# A minibinder against a Burkholderia CBS domain protein

An aspartate sits on a loop beside a largely nonpolar stretch of helices in the target, a CBS domain protein from Burkholderia. The binder designed against this site is a helical miniprotein of 90 residues.

Target sequence: MQRISQIMSRNVVRVAQHDSIHHAAQLMAAHDVVALPVCDGAEIVGIVTDRDIVTRVVAAGADGRTIVGDVASGPIVWCMEDDEIEVVRRQMAQLQVRRIPVISHERKLVGMVSIGDLATRCDVSERSAIGEVLDHLSQPS

Starting binder: SARERFAELGRRFIESRDPREKNEILREMYEVVREAGSRAGAFFLIIFARLRFRDDEEFARRLREAFRAVLRGEAPDEAVYRVIEEELNR

Here is the predicted structure of the unmutated complex.
């Protein structure tokens, strides 16, 4: 049975809780992400989204020097590195999230999983290897 | 002030359910950012524009490419604004 740590992305774009919202916005734009894990050292302490910036910074009359830690939304949604892939897939579907941070039992951010990761990196034996070949060969061109 | 005006526009944007009204708010935000010359305001404008056109993958690609070019020093800040303006005028 595959664990989430076997398919997760390990190079996760993140911000520290004392970083500015200006920096967070810059990272979102540069990496084309709508959410960033917020960390205190290695420990994940929250998540900040583009909607958080709009509602909690801009609409509130604050500026880009506002500290990410003061804006980050919680409770955070996460999965554990040793979770089964099926459990995480159901969690993501239920919560309607496209990306989920992966943490260790010490609450340290160790990875990120997307819907795309689940679709492309799951065990091929769970989908017929023959069915995958036939689907590819029979696709219209 | 420019910050207070931008905050007011942000509140109106969040409350609006009319895409055409959101487009007009984005135009006003652009004018505020341009007049103030604020780089922080420009990043917030980008976020609002991406929220407005969230499902437009071509717009997102054009905006991302313009922003990256600005970060590399290959284009002026106005390149980002131009992408947004062109989308609003369609």
């Amino acid at each position: 049975m595959q664990r989430i740590s076997q398919i997760m992305s390990r190079n996760v774009v993140r911000v520290a809780q004392h970083d500015s919202i200006h920096h967070a916005a810059q990272l979102m734009a540069a990496h084309d992400v709508v959410a960033l894990p917020v960390c205190d050292g290695a420990e994940i302490v929250g998540i900040v989204t583009d909607r958080d910036i709009v509602t909690r910074v801009v609409a509130a009359g604050a500026d880009g020097r506002t500290i990410v830690g003061d804006v980050a939304s919680g409770p955070i949604v996460w999965c554990m590195e040793d979770d089964e892939i099926e459990v995480v897939r159901r969690q993501m579907a239920q919560l309607q999230v496209r990306r989920i941070p992966v943490i260790s039992h010490e609450r340290k951010l160790v990875g990120m999983v997307s819907i795309g990761d689940l679709a492309t990196r799951c065990d091929v034996s769970e989908r017929s290897a023959i069915g995958e070949v036939l689907d590819h060969l029979s696709q219209p061109s | 002030s420019a910050r207070e005006r931008f905050a007011e526009l942000g509140r109106r944007f969040i409350e609006s359910r009319d895409p055409r009204e959101k487009n007009e708010i984005l135009r006003e935000m652009y004018e505020v950012v341009r007049e103030a010359g604020s780089r922080a305001g420009a990043f917030f404008l980008i976020i609002f524009a991406r929220l407005r056109f969230r499902d437009d993958e071509e717009f997102a690609r054009r905006l991302r490419e313009a922003f990256r070019a600005v970060l590399r020093g290959e284009a002026p800040d106005e390149a980002v604004y131009r992408v947004i303006e062109e989308e609003l005028n369609r």

All structures here are computed, and every verdict on binding comes from a prediction rather than a measurement. Each variant adds one mutation to the baseline, the best design up to that point, and is compared with it.

## Helix 3 and the nonpolar patch

Binder Ala40, on helix 3, only grazes target His22. Is Ala40 to Glu likely to harm binding?

No, it is predicted to be highly beneficial, and Glu40 joins the baseline. The glutamate lies against target Asp63 and Gly64 and hydrogen bonds to the Gly64 backbone. Its length and polar tip probably let it engage a loop that alanine cannot reach.

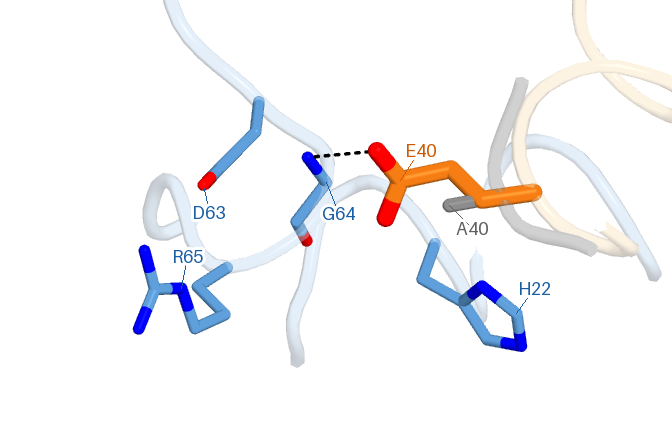
Binder Ala40 (gray) to Glu (orange), with target His22, Asp63, Gly64 and Arg65 in blue. These views use one predicted model apiece and draw its polar contacts as dashes; the description keeps to bonds found in a majority of the models.

Binder Phe44 rests on target Ile21, Ala25, Ile53 and Val58. What is the net effect of Phe44 to Val?

A net loss in predicted binding. Valine keeps only Val58 of those partners, and binder Phe6 loses its own contact with that residue. The short side chain probably leaves this nonpolar patch underfilled.

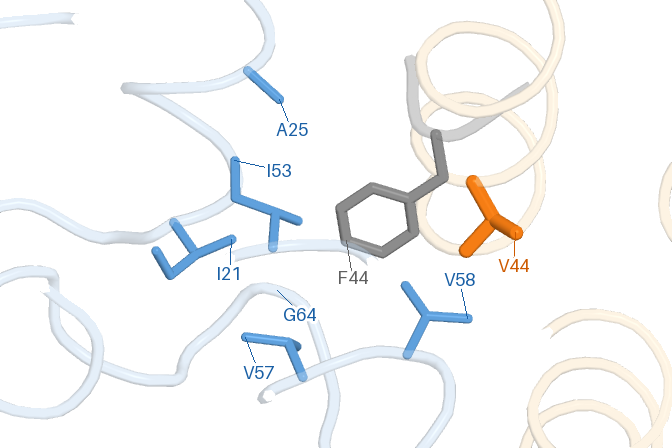
Phe44 to Val, with target Ile21, Ala25, Ile53 and Val58.

Binder Ile47 meets target Ala25, Asp50 and Ile53. How does Ile47 to Leu alter the interaction?

The modelled interaction is diminished. Leucine keeps target Ala25 and Ile53 but trades Asp50 for Met28. Since the two side chains are the same size, the position of the branch likely matters.

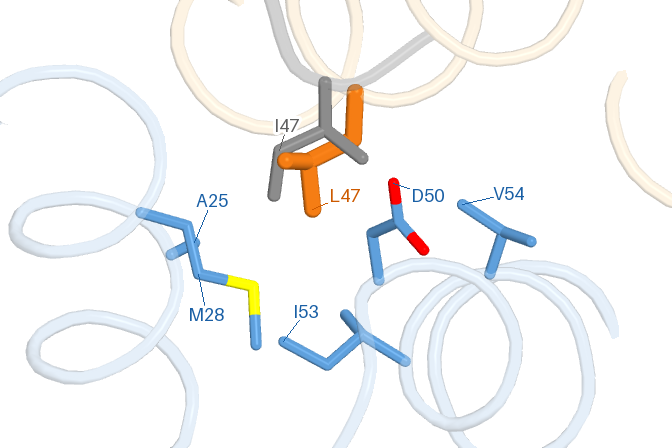
Ile47 to Leu, with target Ala25, Met28, Asp50 and Ile53.

## The face formed by helices 3 and 4

Binder Phe67, on helix 4, covers target Gln26, Ala29 and Ala30. Does Phe67 to Trp compromise binding?

Yes, predicted binding is severely compromised. Tryptophan retains both alanines but leaves Gln26, while binder Phe44 loses target Ala25. The larger ring system may be too bulky to settle against this target helix.

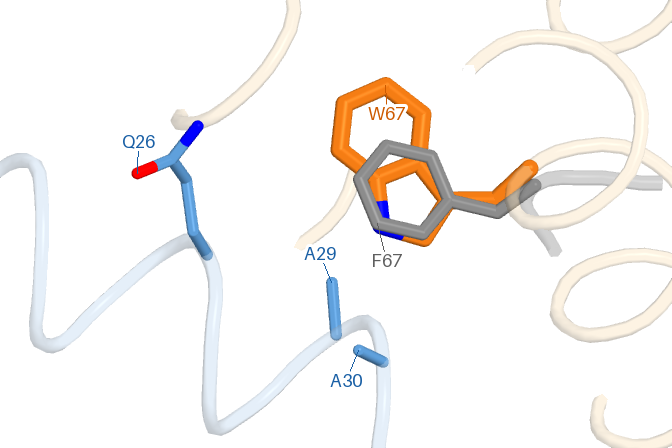
Phe67 to Trp, with target Gln26, Ala29 and Ala30.

Back on helix 3, binder Phe44 contacts target Ile21, Ala25, Ile53 and Val58. Is binding lost with Phe44 to Tyr?

No, it is predicted to stay about the same, and the baseline keeps phenylalanine. Tyrosine holds all those partners except Ile21, which suggests that the shared aromatic ring does most of the work.

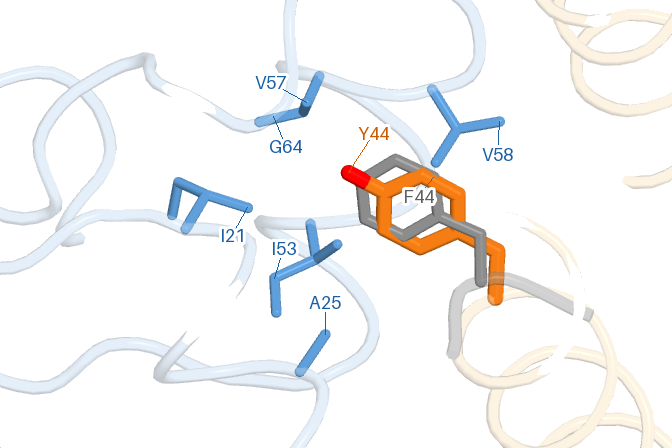
Phe44 to Tyr, with target Ile21, Ala25, Ile53 and Val58.

Binder Ala60, on helix 4, hardly reaches the target's loop aspartate, Asp32. What impact does Ala60 to Arg have on binding strength?

Predicted strength increases, and Arg60 is carried forward. It forms a salt bridge with target Asp32, which binder Arg50 and Arg64 already engage in the starting design. A long, positively charged side chain plausibly suits this acidic spot.

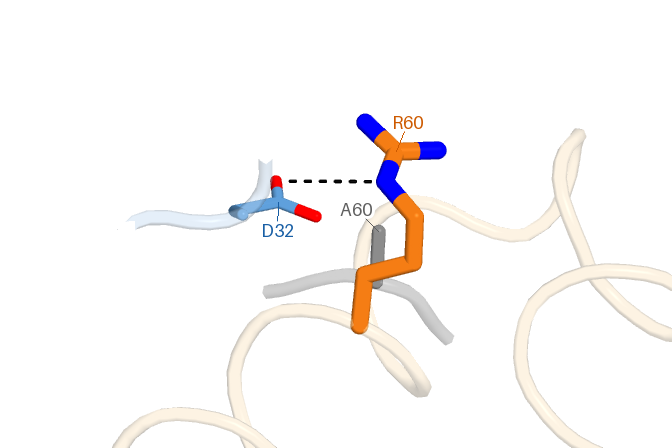
Ala60 to Arg, with target Asp32.

## Polar contacts at the edges

Binder Arg11, on helix 1, lies against target Ala59 and hydrogen bonds to its backbone. Is Arg11 to Ile likely to be harmful?

Yes, it is predicted to harm binding. Isoleucine still touches Ala59, but its side chain cannot donate a hydrogen bond, which probably accounts for the decline.

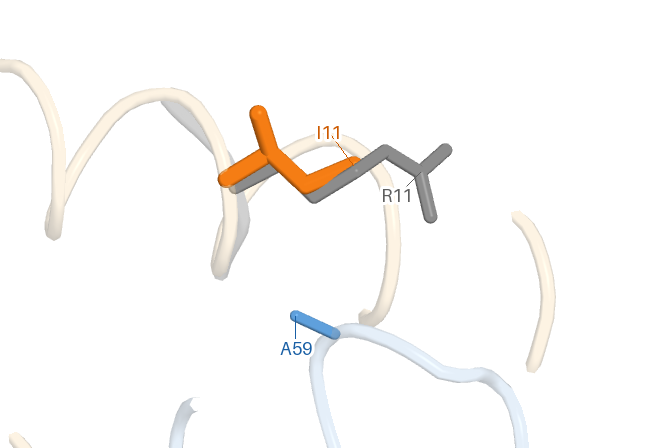
Arg11 to Ile, with target Ala59.

Binder Arg60 makes a salt bridge with target Asp32. What is the net effect of Arg60 to Asp?

A large net loss in predicted binding. The variant cannot be placed reliably on the target, so there are no new contacts to interpret. Repulsion between the two aspartates is a reasonable inference, since positive arginine outranks neutral alanine here.

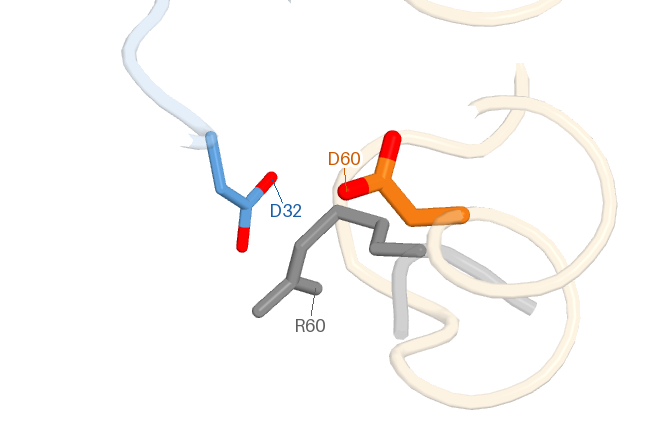
Arg60 to Asp, with target Asp32.

## Along the target helix bearing Asp50

Binder Leu51, on helix 3, sits against target Asp50 and Val54. How does Leu51 to Phe alter the interaction?

The computed interaction is greatly diminished. Phenylalanine touches target Asp50 and Arg51 but not Val54, and binder Ile47 loses Asp50. The rigid ring may fit poorly where leucine is comfortable.

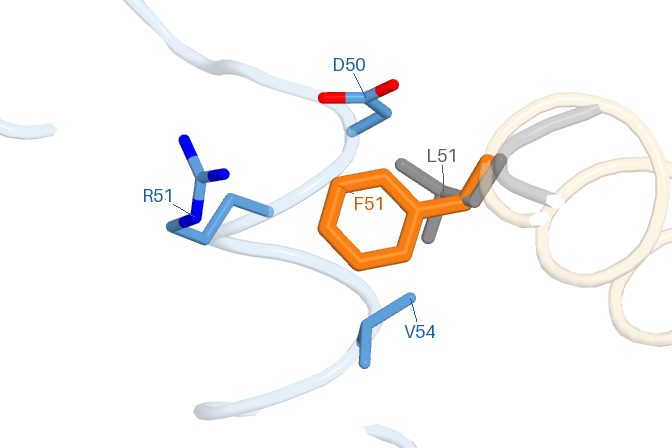
Leu51 to Phe, with target Asp50, Arg51 and Val54.

Leu51 to Asn replaces the same binder residue, again beside target Asp50 and Val54. Does it compromise binding?

Yes, predicted binding falls sharply. Asparagine merely brushes Asp50 and loses Val54. Taken with the phenylalanine result, this suggests a need for a nonpolar side chain of moderate size.

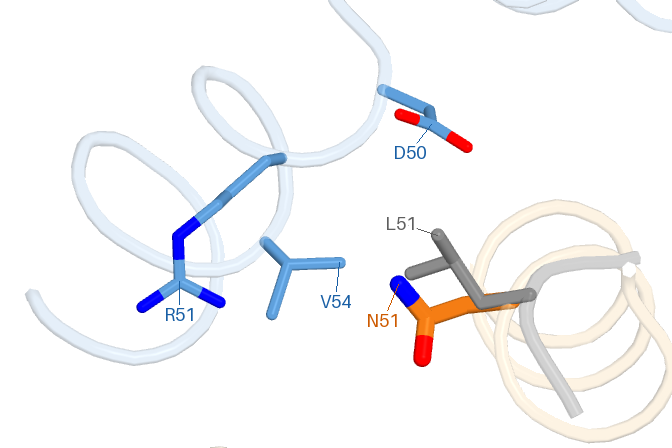
Leu51 to Asn, with target Asp50, Arg51 and Val54.

In the current baseline, binder Ile47 contacts target Ala25, Met28 and Asp50. Is binding lost with Ile47 to Tyr?

Yes, predicted binding declines steeply, and no dependable arrangement of the complex emerges. Tyrosine may be too large for the space between these target helices, though there are no contacts to confirm it.

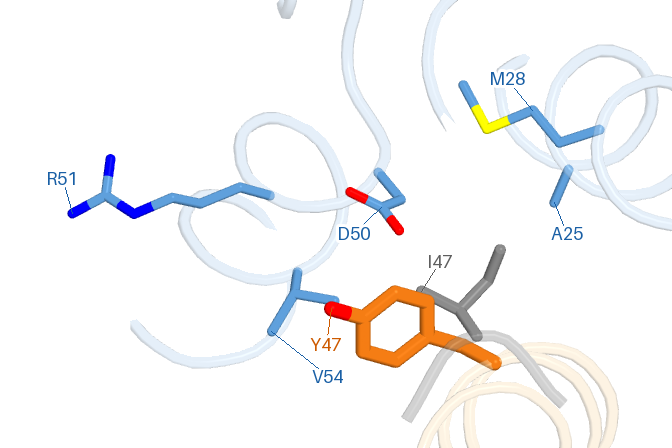
Ile47 to Tyr, with target Ala25, Met28 and Asp50.

Binder Arg54, on a loop, forms a salt bridge with target Asp50 but also lies near the positive charge of target Arg51. What impact does Arg54 to Tyr have on binding strength?

Predicted strength decreases. Tyrosine rests on target Val34 instead. Giving up the salt bridge apparently costs more than the new contact and any relief from repulsion return.

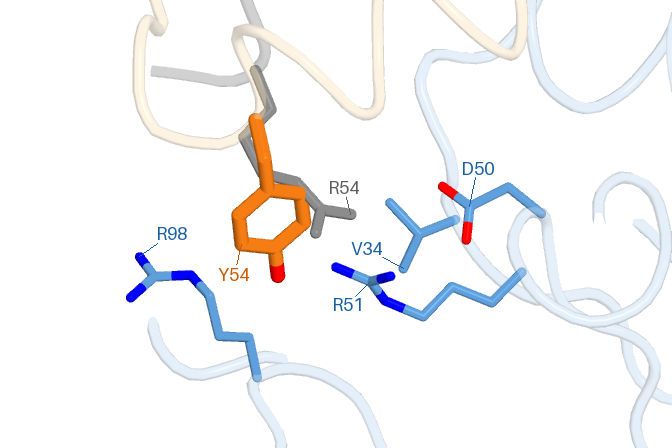
Arg54 to Tyr, with target Val34, Asp50 and Arg51.

Binder Phe44 now leans on target Ile53 and Val58. Is Phe44 to Met likely to be harmful?

Yes, binding is expected to weaken. Methionine keeps only Val58, while binder Glu40 no longer packs against target Gly64, nor binder Ile47 against target Asp50. A flexible chain seems a poor substitute for a broad ring, even though both are nonpolar.

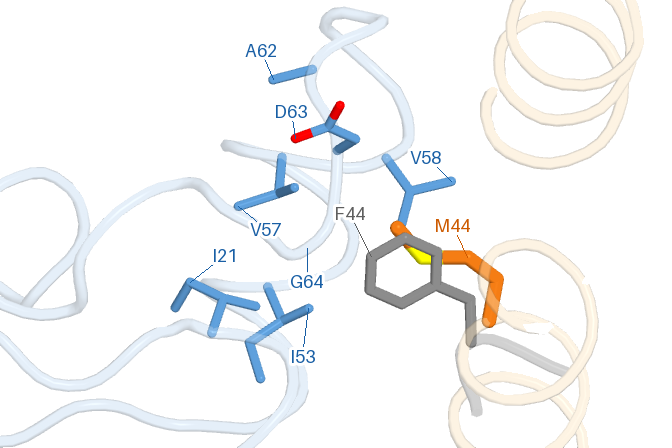
Phe44 to Met, with target Ile53, Val58 and Gly64.

Binder Ile47 still touches target Ala25, Met28 and Asp50. What is the net effect of Ile47 to Met?

A net loss in modelled binding. Methionine keeps these partners and adds target Ile53, so its own contacts do not explain the result. Binder Arg50 stops packing against target Asp32, and isoleucine's compact, stiffer shape may seat the helix better.

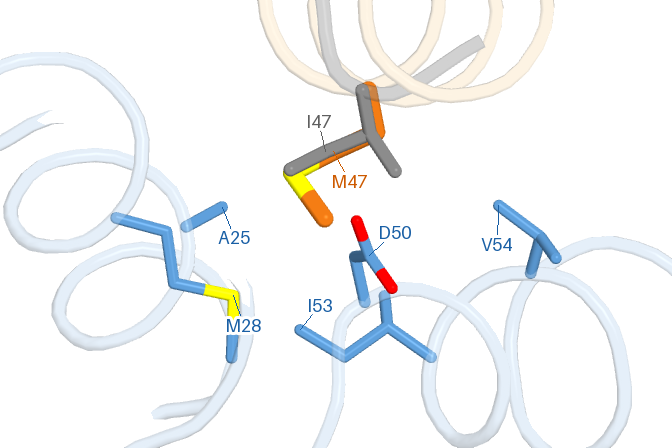
Ile47 to Met, with target Ala25, Met28, Asp50 and Ile53.

## The flanking helices 4 and 1

Binder Phe67 lies over target Gln26, Ala29 and Ala30. How does Phe67 to Ala alter the interaction?

The predicted interaction is enhanced, and Ala67 enters the baseline. Alanine touches only Ala29, but contacts shift elsewhere: binder Phe43 trades target His22 for Ala25, binder Glu40 picks up His22, and binder Arg3 gains a hydrogen bond to the backbone of target Gly61. With tryptophan faring so poorly here, less bulk probably lets the whole binder settle more favorably.

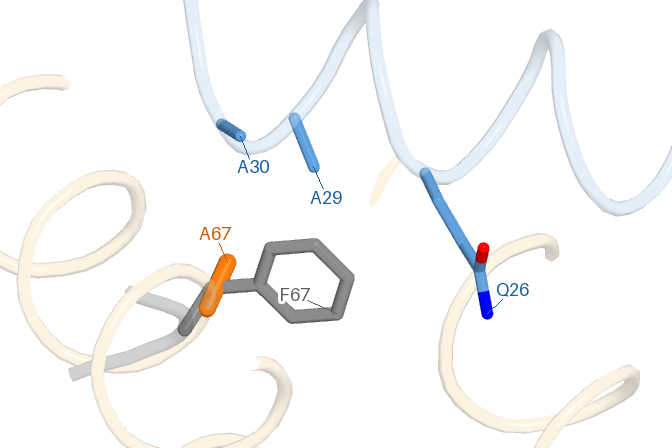
Phe67 to Ala, with target Gln26, Ala29 and Ala30.

Binder Ala7, on helix 1, skims target Val58, Ala59 and Gly61. Does Ala7 to Met compromise binding?

Yes, predicted binding is compromised. Methionine rests against Gly61, but binder Arg11 loses its hydrogen bond to target Ala59, and binder Phe6 leaves target Val58. The added bulk may displace useful neighbors.

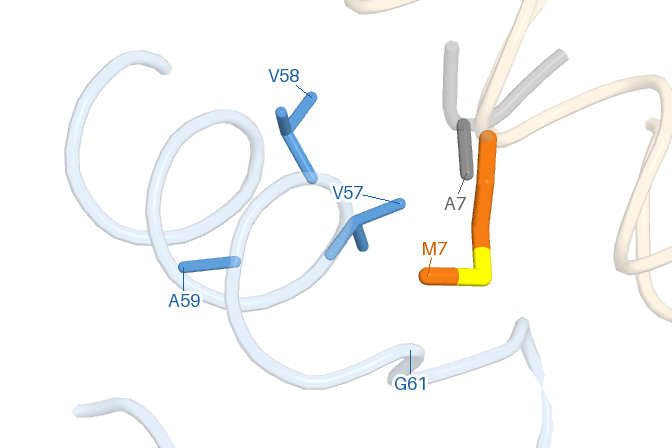
Ala7 to Met, with target Val58, Ala59 and Gly61.

Binder Arg3 touches target Gly61 and Asp63, with a hydrogen bond to the glycine's backbone and a salt bridge to the aspartate. Is binding lost with Arg3 to Gln?

No, predicted binding is roughly preserved, and the baseline keeps arginine. Glutamine retains only the hydrogen bond, so the salt bridge appears to add little.

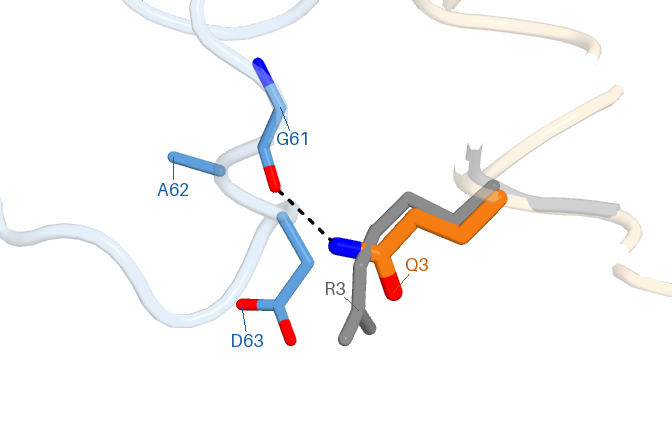
Arg3 to Gln, with target Gly61, Ala62 and Asp63.

## The whole interface

The best design in the series carries Ala40 to Glu, Ala60 to Arg and Phe67 to Ala. It ranks far above the start in predicted binding, and its interface is modelled with confidence.

Final binder: SARERFAELGRRFIESRDPREKNEILREMYEVVREAGSREGAFFLIIFARLRFRDDEEFRRRLREAARAVLRGEAPDEAVYRVIEEELNR

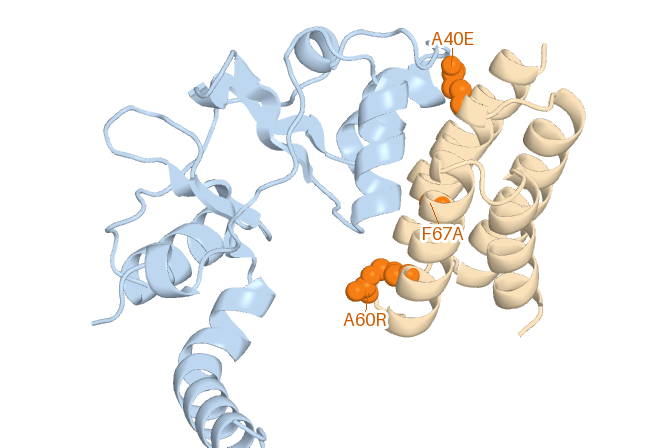
The final complex, with the target pale blue, the binder pale orange and the side chains that differ from the start as orange spheres.

The predictions favor a closely fitted nonpolar core on binder helix 3. That means an aromatic ring, Phe or Tyr, at position 44 over target Ile53 and Val58, isoleucine at 47 between target Ala25 and Asp50, and leucine at 51.

Around that core, they favor long polar side chains. Binder Glu40 and Arg11 reach the target backbone at Gly64 and Ala59 respectively, and binder Arg60 joins Arg50 and Arg64 around target Asp32. Arginine is preferred to tyrosine at binder position 54, although its salt bridge is absent from the final model. Position 3 accepts either Arg or Gln.

The predictions argue against bulk at binder positions 7 and 67, where alanine does best of the residues tried, and against Val or Met at 44, Leu or Met at 47, and Ile at 11. The heaviest predicted penalties come from a negative charge at 60, Tyr at 47, Phe or Asn at 51, and Trp at 67.